The starting design was a nanobody (VHH) that had no reliably predicted way of sitting on its target, an OmpA-like domain-containing protein from Alphaproteobacteria. All structures here were computed, and each outcome reflects a predicted interface score, not a measured affinity.

Starting design: EVQLQASGGGLVQPGGSLRLSCAASGIVSRIYWTSWYRQAPGKQREVVATIMSSGSAGYQDSVEGRFTISRDMAKNTVYLQMNSLKPEDTAVYFCNAQLSSNYGVSYWGQGTQVTVSS

Target: MSYMALFAAGSPQLIGDGQVKAAANAFLGKSCNGICRGEWPGQVFVMTHTDSVEASRNGMALSRMRAQSVKRMLVEMGVPEDRVVTLTFTDQKPLAKNAPAETNRRVEISFQVPRN

Co-folded model of the target and the binder:
């Protein structure tokens, strides 16, 4: 399961939070689209990125702020904090070669299979 | 379908360096990303670094600036260069290969012990 949301330029502010909320609901087992699995037993990865301009300035700090903002939203919705893992990227390699810079200002939220 | 072999662990003093290797074999062209995890005694396994098929690398805060994940595509090997090692880095290190950006199949390597002590 994978979710993606975009950030405003140079900011940890999400343009929209619907995918982050969808990820939290899916983790908690509150979304049941024909398959009800209950709360996800593993971790959720919060992977945040920057565009190339952001990366050349203060990109790691910005990416960290973005990751913490998304983590806070997940935790406020009831996802246990110790299940939310943040990974910060400064995208020197964009999502696609010709993709607009705004598509690289993003968070990707992915559920990880628990060990065992 | 994918086999991973982790190596390069050892005993090192604080401030020292080690390089871990994760050699992949099998259907390696389907790997979306490779991660290094670590597990200290009595703690849950945690991710420390990930390298995506695009070459983008991401890090957990506690290792950012000290660890570097990289890849040699000719050898199908992912490395973790660990510098400025601290006692809290002591753990068994595992590599993991993920075959899809959506929930999908992943493979684990055997662990390699890293011990940092004075």
């Amino acid at each position: 399961m994978s979710y993606m949301a975009l950030f405003a330029a140079g900011s940890p502010q999400l343009i929209g939070d619907g995918q982050v909320k969808a990820a939290a609901n899916a983790f908690l087992g509150k979304s049941c689209n024909g398959i009800c699995r209950g709360e996800w037993p593993g971790q959720v990865f919060v992977m945040t990125h920057t565009d190339s301009v952001e990366a050349s300035r203060n990109g790691m700090a910005l990416s960290r702020m973005r990751a913490q903002s998304v983590k806070r939203m997940l935790v406020e919705m009831g996802v246990p904090e110790d299940r939310v893992v943040t990974l910060t990227f400064t995208d020197q390699k964009p999502l696609a070669k010709n993709a607009p810079a705004e598509t690289n200002r993003r968070v990707e939220i992915s559920f990880q299979v628990p060990r065992n | 379908e994918v086999q991973l072999q982790a190596s390069g662990g050892g005993l090192v003093q604080p401030g020292g360096s080690l390089r871990l290797s994760c050699a992949a074999s099998g259907i390696v062209s389907r790997i979306y990303w490779t991660s290094w995890y670590r597990q200290a005694p009595g703690k849950q396994r945690e991710v420390v670094a990930t390298i995506m098929s695009s070459g983008s690398a991401g890090y957990q805060d506690s290792v950012e600036g000290r660890f570097t994940i990289s890849r040699d595509m000719a050898k199908n090997t992912v490395y973790l260069q660990m510098n400025s090692l601290k006692p809290e880095d002591t753990a068994v290190y595992f590599c993991n290969a993920q075959l899809s950006s959506n929930y999908g199949v992943s493979y684990w390597g055997q662990g390699t012990q890293v011990t940092v002590s004075s």

Residues are numbered sequentially along each chain, not by an antibody scheme. Each variant was made from, and compared with, the best design up to that point, called the parent sequence.

The first variant combined W33P in CDR1 with S54A in CDR2, where neither original residue had assignable contacts. The predicted effect was negative, and the starting design was retained. The binder still lacked a settled position, so contacts offered no explanation.

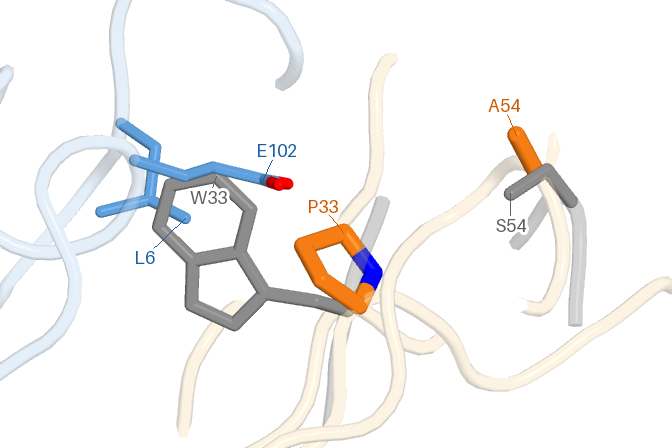
W33P and S54A with target Leu6 and Glu102, showing old side chains in gray, new ones in orange and target residues in blue. Here and below, any dashes link polar atoms that lie close in one sampled model; a bond that most other predictions lack is treated as absent in the text.

W33R was then paired with S101R in CDR3, again with no defined contacts to begin from. This variant was superior by the score and became the parent sequence. In the pose that emerged, Arg33 lay against target Phe45 and hydrogen-bonded to target Ser110, both on β-strands, while Arg101 only grazed target Ser2 and Glu108. Arginine can rest on an aromatic ring while donating hydrogen bonds, which made Arg33 a plausible contributor, although this variant did not separate the two mutations.

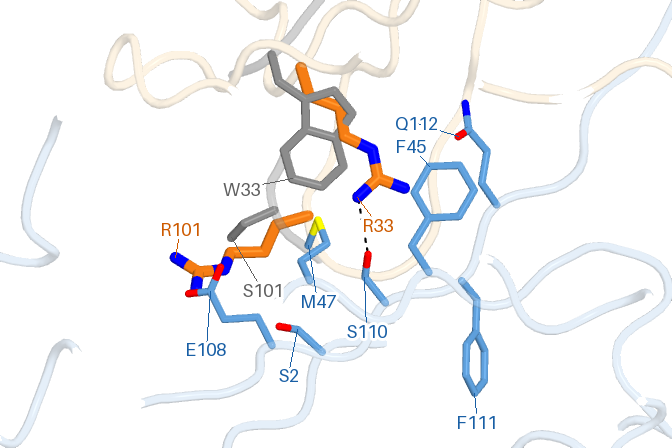
W33R and S101R with target residues including Ser2, Phe45, Glu108 and Ser110.

G58A, Y59W and N96S came together. In CDR2, Gly58 had brushed target Leu87, Thr88 and Phe89, and Tyr59 had made main-chain hydrogen bonds with that same threonine; Asn96 in CDR3 had no consistent partner. The variant was expected to be a much weaker binder and was dropped. It could no longer be placed reliably, perhaps because added bulk disturbed the close pairing of the two backbones.

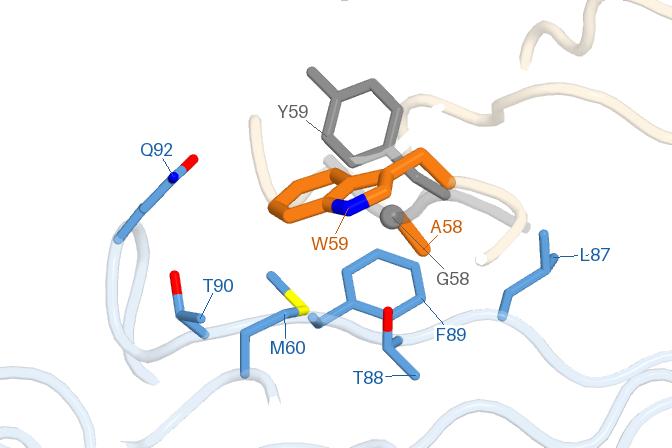
Y59W and G58A with target residues including Leu87, Thr88 and Phe89.

R33Q alone replaced the arginine that contacted target Phe45 and Ser110. The result was inferior by the score, so Arg33 stayed. Gln33 made only faint contact with the ring and lacked the hydrogen bond, suggesting that arginine's longer reach and flat guanidinium group served this site better than an amide.

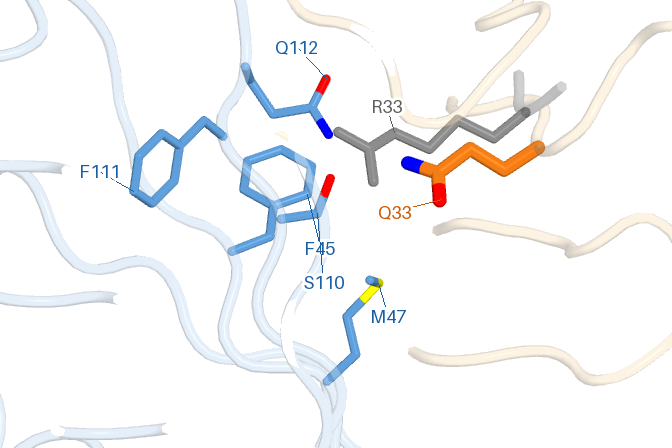
R33Q with target Phe45, Met47, Ser110, Phe111 and Gln112.

Y103R changed a CDR3 tyrosine that had rested against target Met1 and Trp40. The predicted effect was neutral, and the parent sequence was kept. Arg103 found no lasting partner, and binder Arg45 lost a hydrogen bond to the backbone of target Arg115. Apparently these contacts contributed little, or their loss was offset.

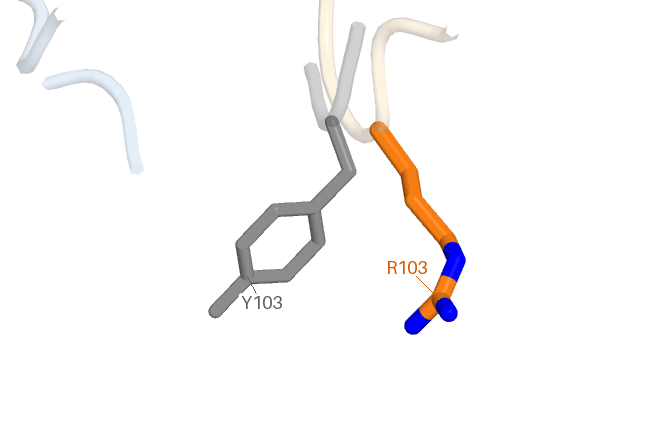
Y103R, with no target residue near enough to be drawn.

G58M and Y59L altered the pair lying along the target strand at Thr88, while S106Y replaced a CDR3 serine in light contact with target Gln112. By the score this variant was far inferior, and it was discarded. No dependable pose remained. Crowding at the strand was again possible, but the larger residue at position 106 could also have been responsible.

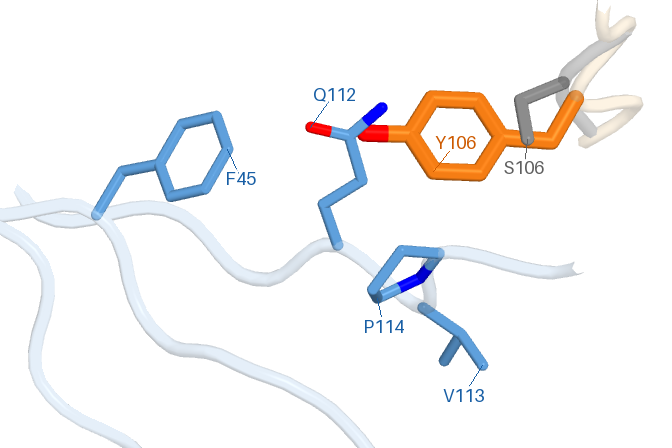
S106Y with target Phe45, Gln112, Val113 and Pro114.

T50V changed a CDR2 threonine that had only skimmed target Leu87 and Phe89. The variant was expected to be a stronger binder and was carried forward. Val50 packed against target Leu87, and exchanging a hydroxyl for a methyl group probably suited this nonpolar patch without demanding more room. The gain came even though binder Arg45 lost its backbone hydrogen bond with target Arg115 and now lay near that residue's like charge.

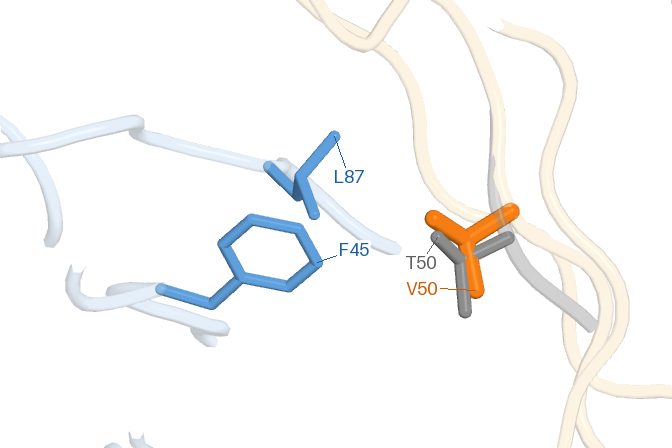
T50V with target Phe45 and Leu87.

S56I and Y103L replaced a CDR2 serine lying against target Phe89 and the tyrosine now nestled against target Trp40 and Val113. The predicted effect was strongly negative, and neither was kept. The binder's placement became uncertain, leaving the cause unresolved. Nonpolar side chains beside nonpolar target residues were evidently no guarantee of a fit.

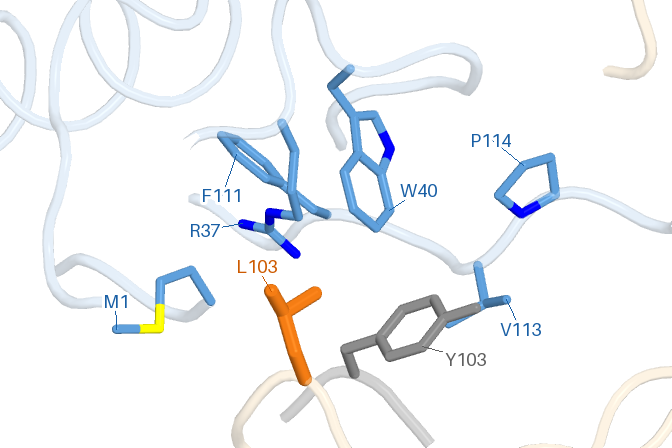
Y103L with target residues including Met1, Trp40 and Val113.

S56V, A57V and Y59I all fell in CDR2, where Ser56 had contacted target Phe89, Ala57 had lightly touched target Thr88 and Phe89, and Tyr59 had supplied the backbone pairing. A much weaker binder was predicted, so the parent sequence stood. The variant had no trustworthy pose. Although β-branched residues generally favor strands, three so close together may have been too bulky here.

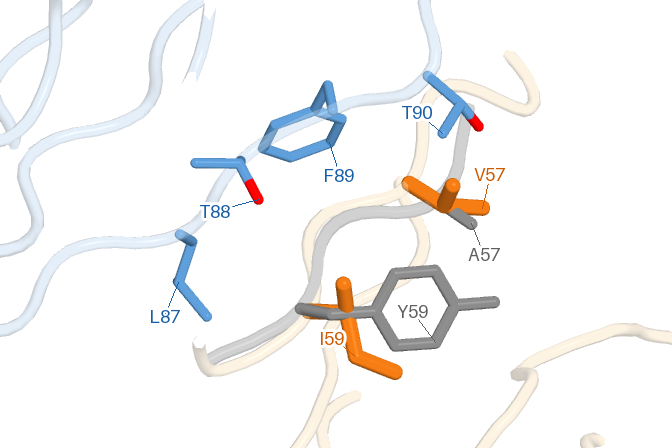
Y59I and A57V with target Leu87, Thr88, Phe89 and Thr90.

G58Y and S106W put aromatic rings in place of the glycine beside target Leu87 to Phe89 and the serine at the edge of target Val113. The variant was far inferior by the score and was set aside. Its contacts could not be assigned. One or both sites probably lacked room for a large ring.

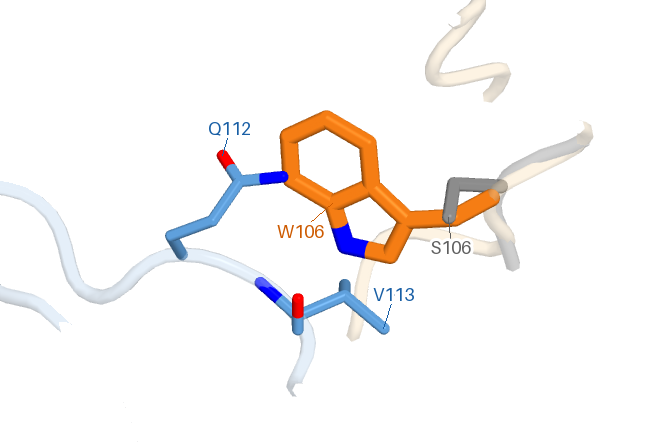
S106W with target Gln112 and Val113.

N102G removed a CDR3 side chain that had just reached target Met1 and Ser2. The score was essentially unchanged, and the mutation was not adopted. Gly102 lightly touched target Met1, Phe111 and Val113, and binder Tyr103 gained packing against target Met1, in what seemed an even exchange of peripheral contacts.

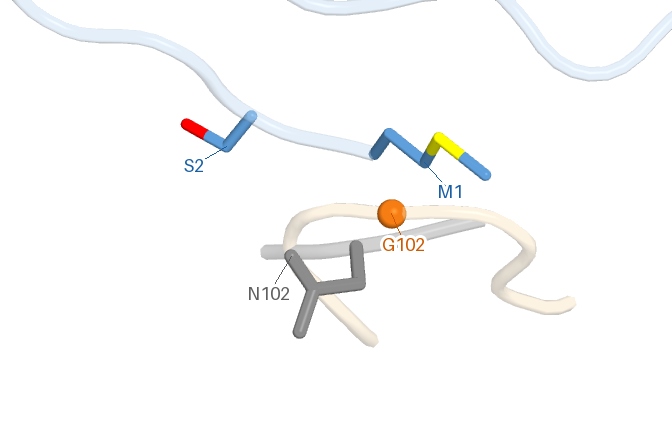
N102G with target Met1 and Ser2.

Y59F, S100R and Y103R were introduced together. Tyr59 had bonded through its backbone to target Thr88, Ser100 had no regular contact, and Tyr103 had leaned on target Trp40 and Val113. The predicted effect was positive, and all three entered the parent sequence. Phe59 preserved the backbone bonds, Arg100 had no steady partner, and Arg103 only grazed the tyrosine's former neighbors, while binder Val50 gained packing against target Phe89. Better seating of CDR2 was a possible reason. Y103R alone had been neutral in an earlier background, and no single mutation could be credited.

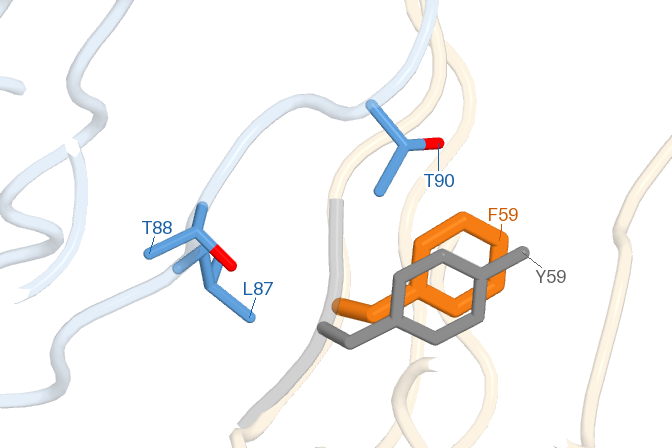
Y59F with target Leu87, Thr88 and Thr90.

Q98Y, G104Y and S106L all lay in CDR3. Gln98 had hydrogen-bonded to target Gln112 and the backbone of target Phe111 and Val113, packing along the same stretch. Ser106 had rested on target Val113, which Gly104 had touched lightly. This variant was expected to bind much more weakly and was rejected. It had no reliable pose, plausibly because tyrosine could not reproduce the amide's hydrogen bonds, although the other two mutations also added bulk.

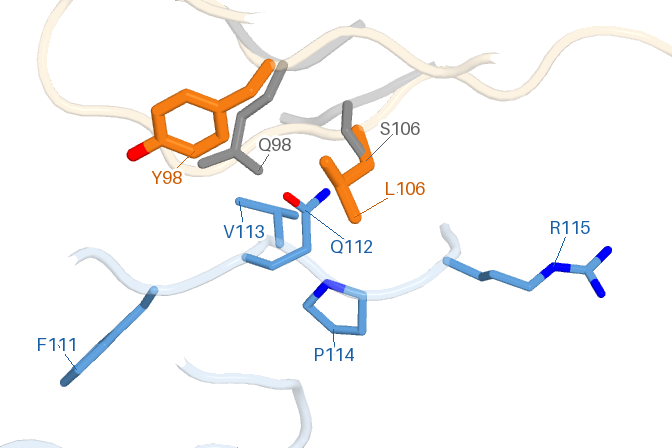
Q98Y and S106L with the target segment from Phe111 to Arg115.

R103G removed an arginine in marginal contact with target Trp40 and Val113. The predicted effect was large and negative, so Arg103 remained. Gly103 made no persistent contact, and in CDR2, binder Met52 lost its packing against target Met47. The arginine's own contacts did not explain so large a change; glycine may have loosened the loop and shifted the binder.

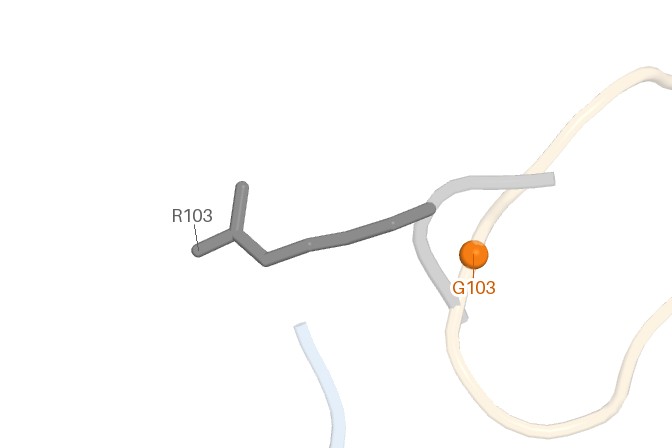
R103G, with no target residue close enough to be shown.

F59Y and R101S restored two starting residues. Phe59 had paired with the backbone of target Thr88, whereas Arg101 no longer had a regular partner. The variant was inferior by the score and was not kept. Tyr59 retained the backbone bonds and Ser101 made no steady contact, but binder Met52 again lost its packing with target Met47. Contacts at the mutated sites did not reveal which reversion mattered.

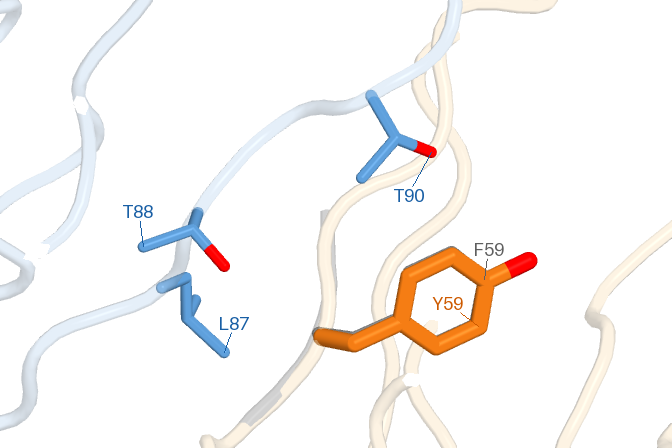
F59Y with target Leu87, Thr88 and Thr90.

Y32F and S35T in CDR1 were combined with N102G. Tyr32 had brushed target Met47 and Ser110, and Ser35 had brushed target Phe45 and Gln112. Asn102 by now lay against target Met1 and hydrogen-bonded to its backbone. A stronger binder was predicted, and this became the parent sequence. Phe32 just touched target Ser110, Thr35 packed against target Phe45, and Gly102 had no stable contact. Binder Arg33 also gained a hydrogen bond to the backbone of target Phe111, and framework Val47 settled against target Leu87. Threonine's extra methyl group may have tightened the fit, but its effect was not isolated.

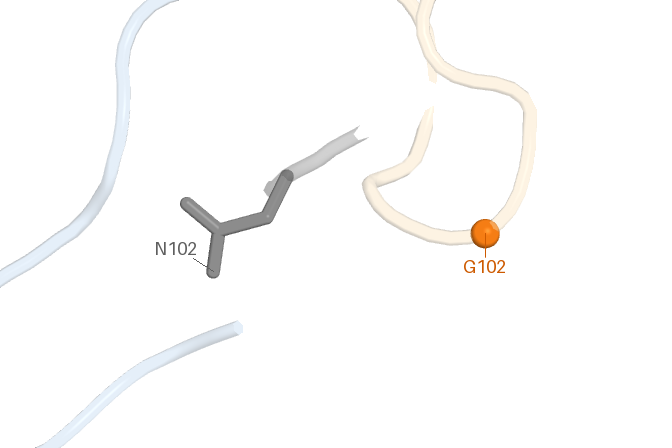
N102G, with no target residue within drawing distance.

R33K, N96D and Q98G changed three residues that each hydrogen-bonded to target Gln112. Arg33 had also engaged target Phe45, Ser110 and Phe111, and Gln98 had bonded to the backbone of target Phe111 and Val113. The predicted effect was strongly negative, and the parent sequence was retained. The pose became indeterminate, probably because much of one polar network had been altered at once.

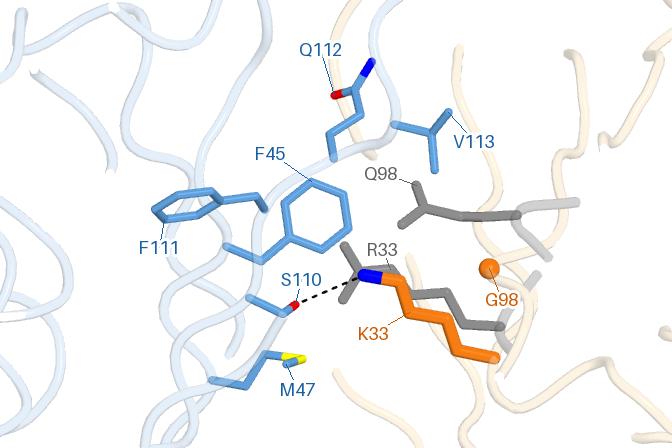
R33K and Q98G with target Phe45, Met47 and Ser110 to Val113.

S54Q, N96H and R101F replaced a serine just reaching target Lys93, the asparagine bonded to target Gln112, and an arginine without a steady partner. The variant was equivalent by the score and was not adopted. Gln54 kept the light contact, His96 kept the hydrogen bond, and Phe101 remained unengaged. Target Gln112 gained hydrogen bonds with binder Thr35 and Tyr37 but lost its bond and packing with binder Gln98, while binder Arg103 came to rest against target Arg37. These gains and losses appeared to cancel.

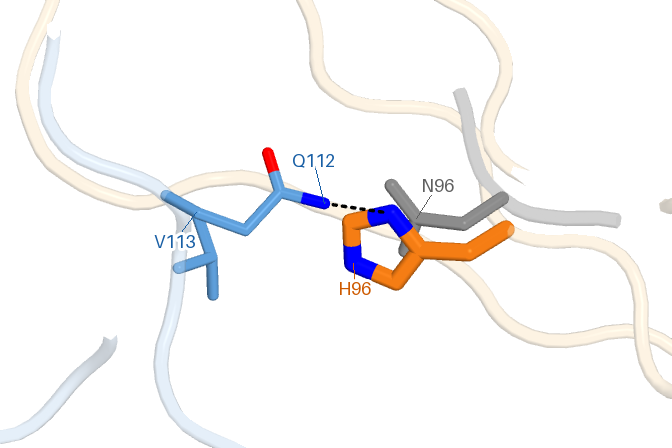
N96H with target Gln112 and Val113.

The best design overall carried Y32F, W33R, S35T, T50V, Y59F, S100R, S101R, N102G and Y103R. It was far superior to the start by the score, and its interface was predicted with confidence.

Final design: EVQLQASGGGLVQPGGSLRLSCAASGIVSRIFRTTWYRQAPGKQREVVAVIMSSGSAGFQDSVEGRFTISRDMAKNTVYLQMNSLKPEDTAVYFCNAQLRRGRGVSYWGQGTQVTVSS

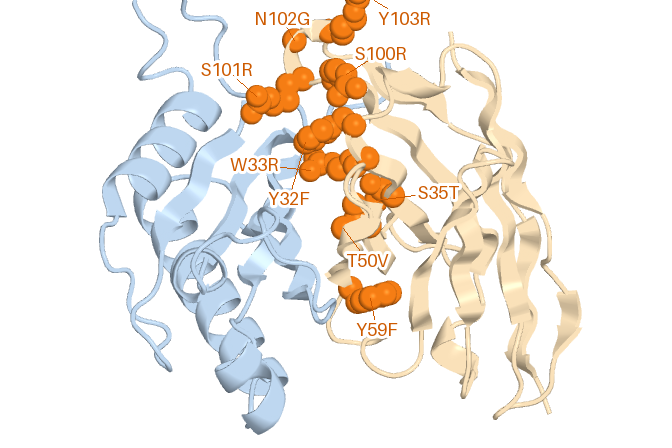
The whole final complex, with the target in pale blue, the binder in pale orange and side chains that differ from the start as orange spheres.

The predictions favored a binder that covered the target's nonpolar strand surface with modestly sized side chains. Binder Thr35 and Val47 met target Phe45, binder Val50 met target Leu87 and Phe89, and binder Met52 met target Met47 and Phe89. Beside this patch, the target stretch from Ser110 to Val113 called for hydrogen-bonding partners, supplied by binder Arg33, Asn96 and Gln98. Single mutations supported arginine over glutamine at position 33 and valine over threonine at position 50. Binder position 59 paired with target Thr88 through its backbone, which both phenylalanine and tyrosine allowed, and the acidic framework residues Asp61 and Glu64 formed salt bridges with Arg64 on a target helix.

The predictions disfavored glycine at binder position 103 and combinations that removed Gln98. They also went against every variant that enlarged binder Ser56, Ala57, Gly58 or Ser106, although those mutations were never tested alone. Overall, they favored keeping these residues small, preserving the polar network around target Gln112, and improving nonpolar packing through small changes in side-chain chemistry.